# Mutating a minibinder against a bacterial nucleotidyl transferase domain-containing protein

Target sequence: MKAMILAAGLGTRLRPLTDDRPKALVELAGRTLLDITLSRLRSFGVREVIINVHHRAEMIVEYLKKNDNFGMGIEVSREEILLDTGGGLKKAAYFFLRDPAEQPFIVHNVDVISTIDLALRAASGS

Starting binder: LPPSHFLVRVFRPDGRPATAEDLEAVLDSFAAAGNRMEREDIPGENRAIARLPNGEYLEFRWNL

This is the structural model for those sequences.
Amino acid sequence: MKAMILAAGLGTRLRPLTDDRPKALVELAGRTLLDITLSRLRSFGVREVIINVHHRAEMIVEYLKKNDNFGMGIEVSREEILLDTGGGLKKAAYFFLRDPAEQPFIVHNVDVISTIDLALRAASGS
Amino acid sequence: LPPSHFLVRVFRPDGRPATAEDLEAVLDSFAAAGNRMEREDIPGENRAIARLPNGEYLEFRWNL
Repeated sequence: MKAMILAAGLGTRLRPLTDDRPKALVELAGRTLLDITLSRLRSFGVREVIINVHHRAEMIVEYLKKNDNFGMGIEVSREEILLDTGGGLKKAAYFFLRDPAEQPFIVHNVDVISTIDLALRAASGS
Repeated sequence: LPPSHFLVRVFRPDGRPATAEDLEAVLDSFAAAGNRMEREDIPGENRAIARLPNGEYLEFRWNL
């Protein structure tokens, strides 16, 4: 199964940390948000991922190369203008369409802060 | 460490709205990779919540 990571979004609550780097390379507890997201997808058996990027795309490409793509098949979708989620998905659609079209795929946002808040609410609400 | 929760959206490659059967195919793929999940579907919404063995929550959303 393939996945897409949405890494072009703004982490406005993470400024100034995002002033000089993409949100995907912001660190939480010594790990990048991208590392955390890729590790989750890998644990689910995902082996092939496309990542949309906009600002500082070269930093993400260099980071992935330095880490040997975390042992995954990774492609980068470079958006020269910032697209919305639908536009980013359409631009990346080739990555999913080159396989037999009967498999669904998943999309995962790089978003750690709201994940903590939602997990606390879900645990209390059962 | 506090439990974490993350969102996964399910899509079809042909661009048609994803269905509950597409969610089942995703869950089957996760199970084949060794991931046991207990899920609770949320009635009236295209949402399901699964608890991972490590205490994290995974929320699935798909289109009608």

Nothing here was measured: all structures and effects on binding are model predictions.

## Valine 8 to isoleucine, phenylalanine 30 to tyrosine, glutamate 56 to aspartate

This mutant was predicted to engage the target less strongly than the starting binder did. The binder shifted, and its residue 8 moved from target Ile106 and His108 to Phe105 and Val107. Binder Phe30 had packed against target Met1, Phe44 and Ile106, whereas Tyr30 lay against Leu89. The shorter Asp56 lost the salt bridge to target Arg40. With so much rearranged, no single mutation could be blamed.

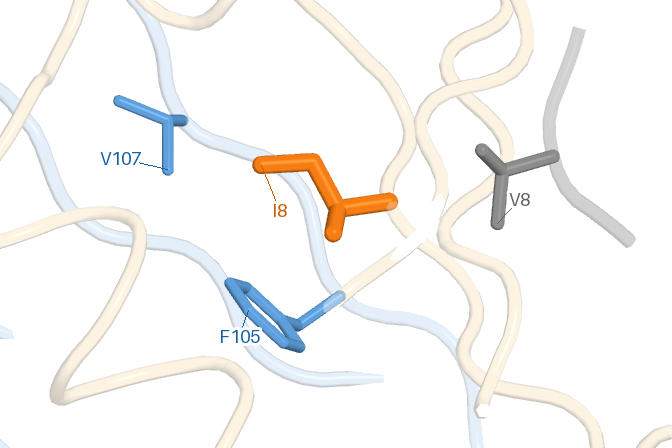
Valine 8 to isoleucine by target Phe105 and Val107, with the old binder overlaid on the new pose (old side chain gray, new orange, target blue). These views use one predicted model apiece and draw its polar contacts as dashes; the text follows the consensus of the predictions, so the two can differ.

## Phenylalanine 30 to valine, glutamate 56 to aspartate

Basically, these mutations pushed predicted binding sharply downward, and no reliable complex emerged. Valine was probably too small to fill the hydrophobic patch under binder Phe30, and aspartate may again have fallen short of target Arg40.

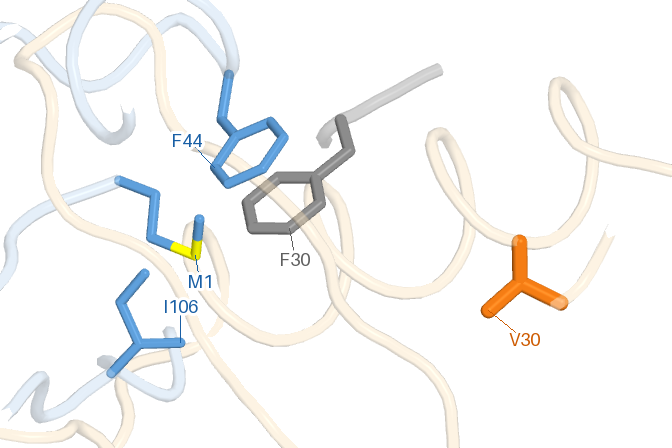
Phenylalanine 30 to valine, overlaid on the earlier pose near target Met1, Phe44 and Ile106.

## Phenylalanine 11 to arginine, asparagine 35 to aspartate

All told, this mutant was expected to bind far more weakly, and it could not be placed with confidence. Binder Phe11 had rested on target Leu89, Phe105 and Val107, while the Asn35 loop had hydrogen-bonded to the backbone of target Ser43 and touched Phe44. Both mutations plausibly put charge against greasy surface, and aspartate also lacks asparagine's hydrogen-bond donor.

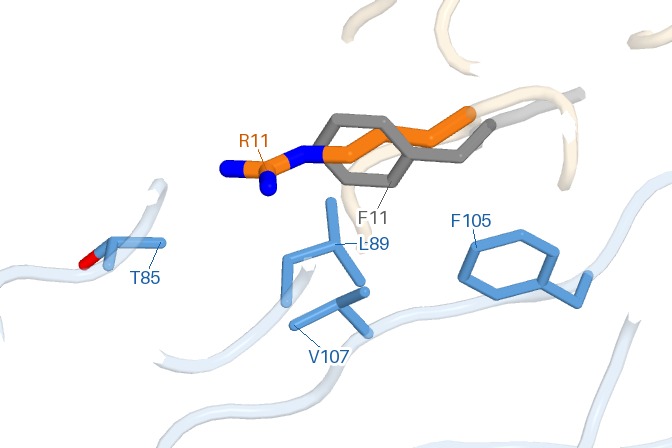
Phenylalanine 11 to arginine, overlaid on the earlier pose near target Leu89, Phe105 and Val107.

## Arginine 9 to glutamate, phenylalanine 11 to tyrosine

This mutant engaged the target more strongly in the prediction than the starting binder did, and became the best design so far. Both residues, on the binder's first strand, kept their backbone hydrogen bonds, Glu9 to target Val107 and Tyr11 to Phe105. Tyrosine preserved the aromatic packing, and binder Pro13 newly reached target Phe96 and Leu97. That added hydrophobic contact may have outweighed losing Arg9's hydrogen bond to target Asn109.

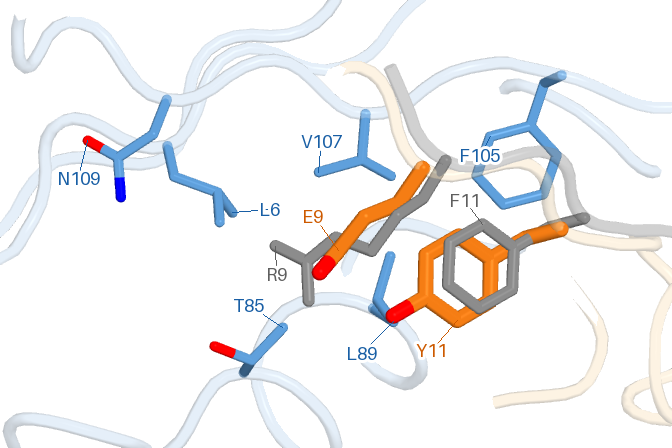
Phenylalanine 11 to tyrosine and arginine 9 to glutamate, with target Leu89, Phe105, Val107 and Asn109.

## Arginine 12 to glutamine, leucine 58 to tyrosine

These mutations pushed predicted binding downward from the best design so far. Binder Arg12 had only brushed target Glu102 and Phe105, and glutamine brushed just Phe105. Tyr58, on the binder's fourth strand, met target Phe44 as leucine had. Some packing was even gained elsewhere, so the contacts did not explain the drop.

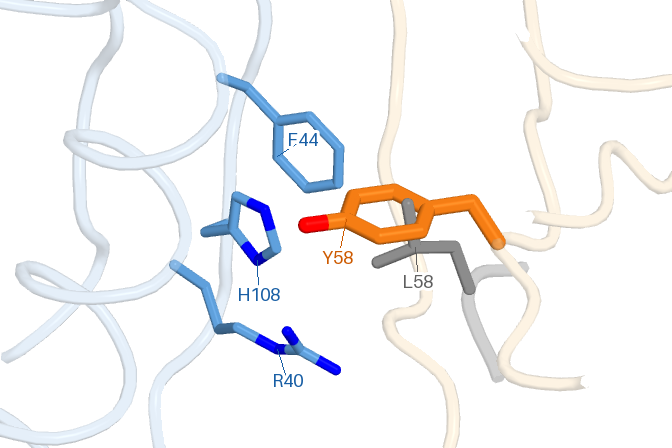
Leucine 58 to tyrosine, with target Arg40, Phe44 and His108.

## Serine 4 to arginine, phenylalanine 6 to tyrosine, methionine 37 to glutamate

Overall, the mutant was modelled as binding far more weakly. Binder Tyr6 hydrogen-bonded to target Arg40 but traded phenylalanine's contact with His108 for Val112, which the new Arg4 only grazed. Glu37 lost methionine's light touch on target Phe44. The pose shifted and binder Val8 left target Ile106, suggesting that a new hydrogen bond could not make up for disturbed packing.

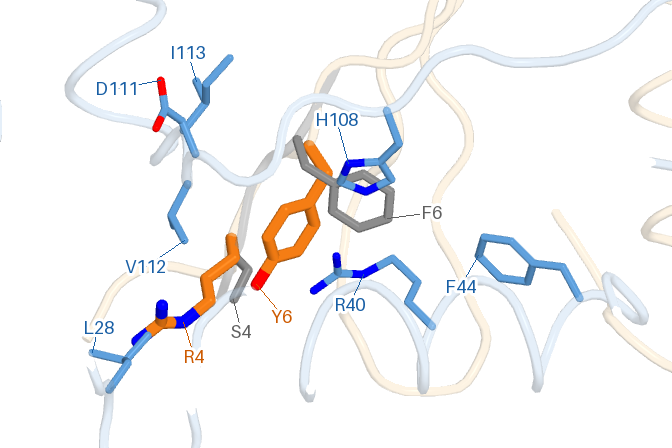
Phenylalanine 6 to tyrosine and serine 4 to arginine, near target Arg40, His108 and Val112.

## Leucine 7 to arginine, phenylalanine 30 to asparagine

This mutant was predicted to engage the target far less strongly than the best design so far, with no dependable pose. Binder Leu7 had only skimmed target Val107 and His108. The likelier cause, though not isolated, was trading Phe30 in the binder's first helix for a small polar residue facing a hydrophobic patch.

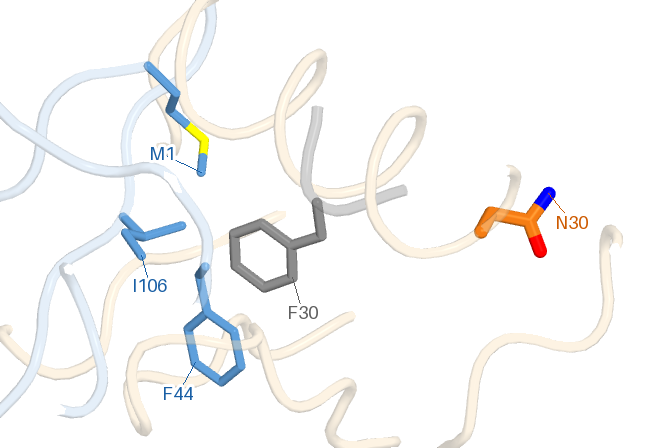
Phenylalanine 30 to asparagine, overlaid on the earlier pose near target Met1, Phe44 and Ile106.

## Alanine 25 to serine, methionine 37 to glutamine

Basically, this pair drove computed binding steeply downward and left the pose uncertain. Binder Ala25 had packed against target Pro104, and Met37 had lain at the edge of Phe44. Both replacements added polarity beside nonpolar rings, though such modest contacts hardly explained so large a loss.

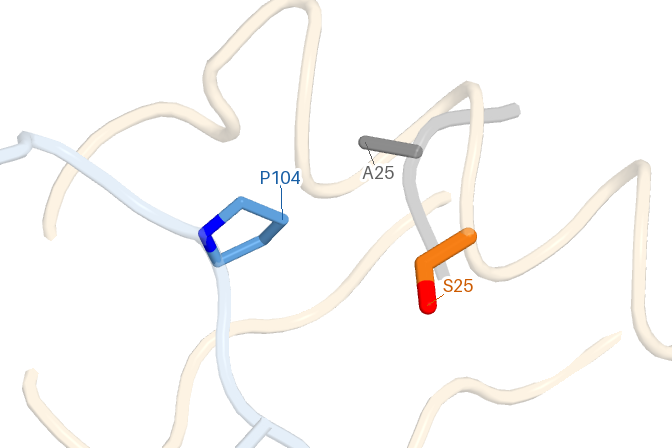
Alanine 25 to serine, overlaid on the earlier pose beside target Pro104.

## Methionine 37 to lysine, leucine 52 to isoleucine

All told, this mutant was predicted to bind more weakly. Ile52, on the binder's third strand, retained leucine's contact with target Phe44, but Lys37 made no lasting contact and binder Asn35 lost its packing on that ring. Thinner coverage of Phe44 may have been the cost.

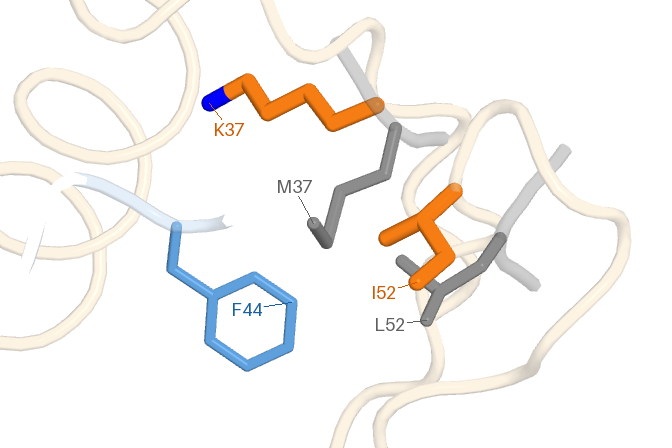
Leucine 52 to isoleucine and methionine 37 to lysine, around target Phe44.

## Glutamate 9 to arginine, tyrosine 11 to arginine, proline 13 to glutamate

The modelled mutant engaged the target far less strongly than the best design so far, and had no trustworthy pose. Arg9 had been tolerated in the starting binder, so suspicion fell on the other mutations. They put charges where binder Tyr11 and Pro13 had covered a hydrophobic surface including target Leu89, Phe96, Leu97 and Phe105.

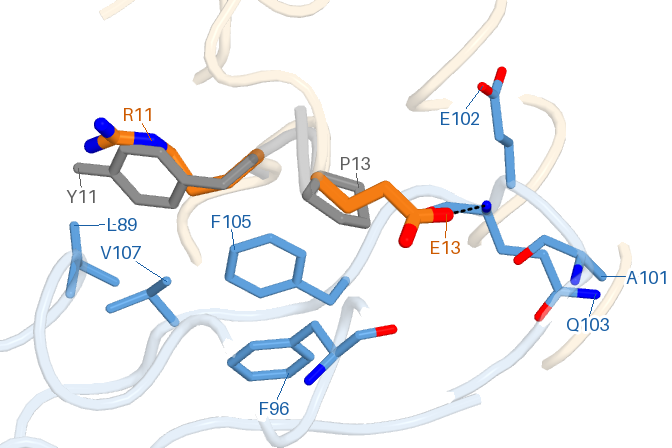
Proline 13 to glutamate and tyrosine 11 to arginine, near target Leu89, Phe96, Phe105 and Val107.

## Alanine 25 to isoleucine, glutamate 56 to leucine

These mutations pushed predicted binding upward and were carried forward in the new best design so far. Binder Ile25 offered target Pro104 a larger hydrophobic side chain. Leu56 gave up the salt bridge and instead packed against target Arg40 and Phe44, while binder Phe6 gained target Thr37 and Leu41. The salt bridge was apparently dispensable, perhaps because arginine's long aliphatic stem also makes a good packing surface.

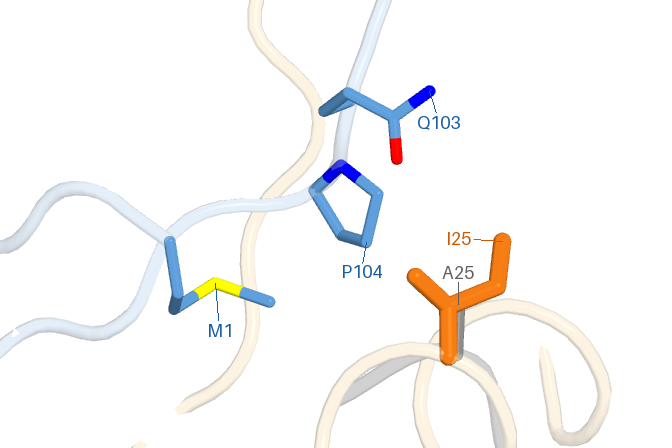
Alanine 25 to isoleucine, with target Met1, Gln103 and Pro104.

## Valine 8 to isoleucine, proline 13 to alanine

On balance, the mutant was expected to bind more weakly than the new best design so far. Binder Ile8 sat against target Ile106 just as valine had. Ala13 kept target Phe96 and Phe105 but lost Leu97 and Gln103, so removing proline's ring, with its bulk and rigidity, seemed the likelier cause.

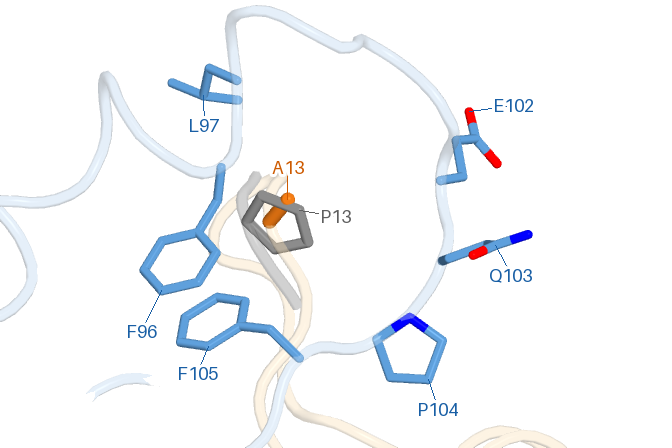
Proline 13 to alanine, with target Phe96, Leu97, Gln103 and Phe105.

## Leucine 7 to methionine, proline 13 to isoleucine

This mutant was computed to engage the target less strongly than the best design so far. Binder Ile13 kept proline's partners, adding target Pro100 and a hydrogen bond to Gln103. However, Met7 lost Leu7's backbone hydrogen bond to target His108 and its packing on Val112, and binder Phe6 left target Thr37, Leu41 and Phe44. Losses at one end of the strand may have outweighed gains at the other.

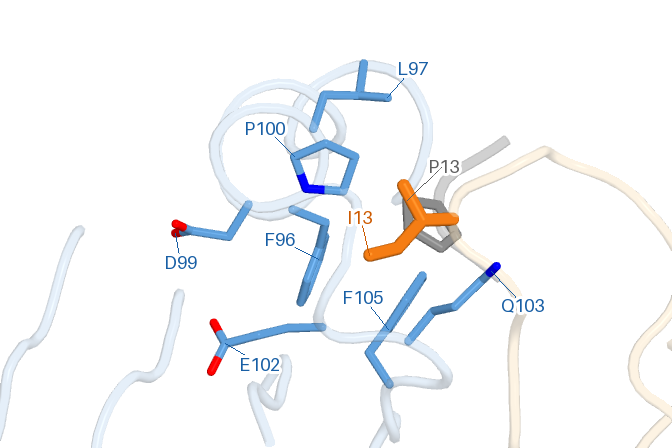
Proline 13 to isoleucine, with target Phe96, Leu97, Pro100, Gln103 and Phe105.

## Glutamate 9 to phenylalanine, asparagine 35 to leucine

Basically, these mutations moved predicted binding downward. Binder Phe9 kept the backbone bond to target Val107, but its ring found nothing to pack against. Leu35 still touched target Phe44 but could not make asparagine's hydrogen bond to Ser43, and binder Leu52 slipped off Phe44. Extra hydrophobicity seemed to be no substitute for that polar anchor.

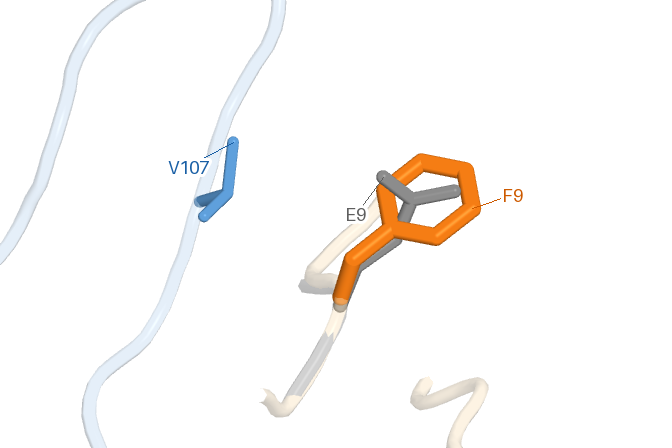
Glutamate 9 to phenylalanine, beside target Val107.

## Proline 2 to glutamine, leucine 52 to tyrosine, leucine 56 to isoleucine

All told, this mutant bound more weakly in the model. Binder Gln2 lost proline's contacts with target Leu118 and Arg121. Tyr52 stayed on target Phe44, but Ile56 held neither Arg40 nor Phe44, and binder Ala33 also left Phe44. Isoleucine branches closer to the backbone than leucine, which may have limited its reach.

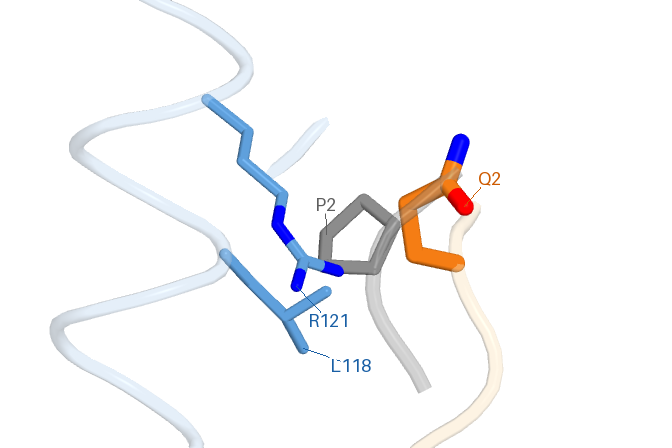
Proline 2 to glutamine, with target Leu118 and Arg121.

## Phenylalanine 6 to proline, valine 8 to isoleucine, arginine 12 to leucine

This mutant was predicted to engage the target more strongly than the best design so far, and replaced it. Binder Pro6 touched target Arg40 and Ser114, a smaller footprint than phenylalanine's, and Leu7 lost its hold on target His108 and Val112. In exchange, binder Ile8 reached His108 as well as Ile106, and Leu12 packed against target Pro104 where arginine had made only glancing contacts nearby.

Binder Pro13 and Asp14 also gained target Ala101, and Asp14 no longer sat close to the like charge of target Glu102. A better-seated loop may have helped, but no mutation could be credited alone, and Ile8 had already appeared in weaker mutants.

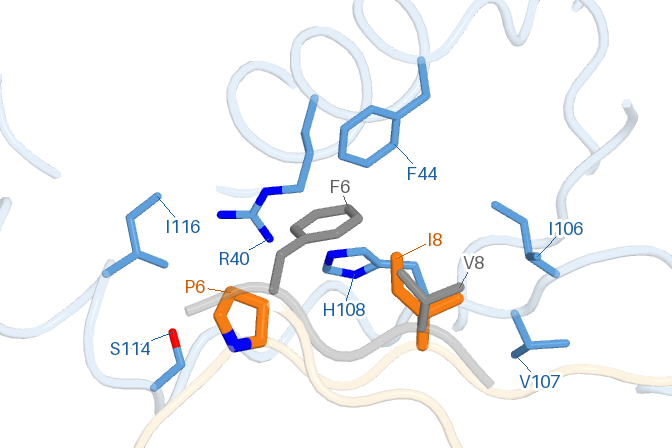
Phenylalanine 6 to proline and valine 8 to isoleucine, with target Arg40, Ile106, His108 and Ser114.

## Proline 2 to phenylalanine, phenylalanine 30 to leucine

Basically, this pair left predicted binding about where it was, so it was not kept. Binder Phe2 reached target Arg13 and Ile113, where proline had by then no stable contact. Leu30 stayed on target Phe44 and exchanged Ile106 for Met1, while binder Asp14 and Met37 lost their packing. Leucine may have been large and greasy enough for this patch, although Phe2 could have masked a cost.

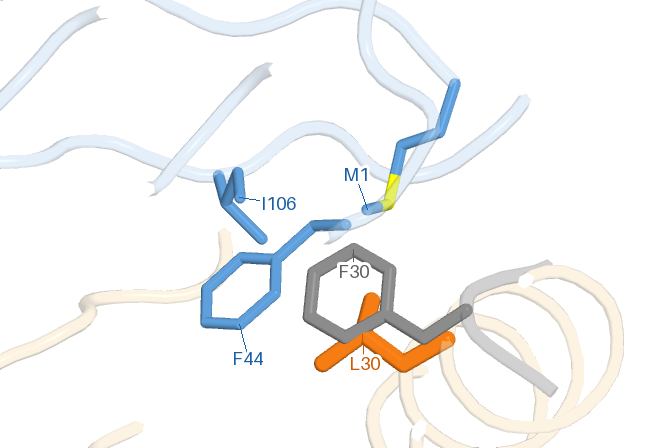
Phenylalanine 30 to leucine, with target Met1, Phe44 and Ile106.

## The best design and what the target wants

The best design overall carried proline 6, isoleucine 8, glutamate 9, tyrosine 11, leucine 12, isoleucine 25 and leucine 56. It was predicted to bind far more strongly than the starting binder, with a confidently modelled interface.

Final binder: LPPSHPLIEVYLPDGRPATAEDLEIVLDSFAAAGNRMEREDIPGENRAIARLPNGLYLEFRWNL

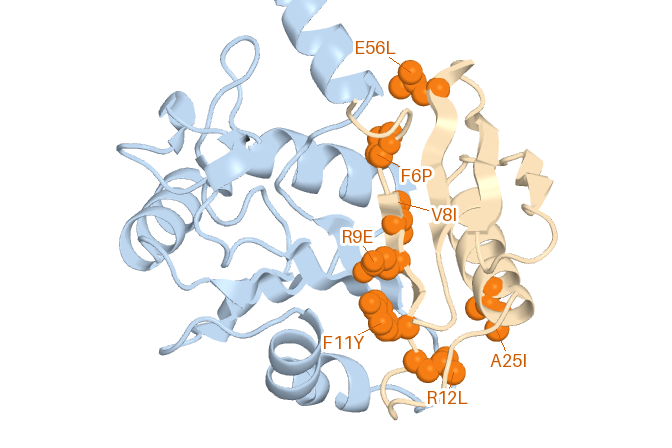
The final complex, with the target pale blue, the binder pale orange and side chains that differ from the start as orange spheres.

The predictions favored strand pairing surrounded by hydrophobic packing. Binder residues 9 and 11 made the backbone bonds to target Val107 and Phe105. Position 11 suited an aromatic ring against target Leu89, Phe105 and Val107, position 8 a branched hydrophobic side chain against Ile106, and position 13 a proline against Phe96 and Leu97.

Target Pro104 was best covered by nonpolar residues such as binder Leu12, Ile25 and Val26. Target Phe44 gathered binder Phe30, Ala33, Met37, Leu52 and Leu58, with Asn35 hydrogen-bonding to neighboring Ser43. Position 30 appeared to need phenylalanine or possibly leucine. Leucine was favored at 56, although it was not among the final design's contacts.

The predictions disfavored mutants with arginine at binder position 11, small or polar residues at 30, polar or charged residues at 25 and 37, aspartate at 56, or replacements for Pro13 and Asn35. Every mutant combined changes, so these preferences are inferences and not isolated effects.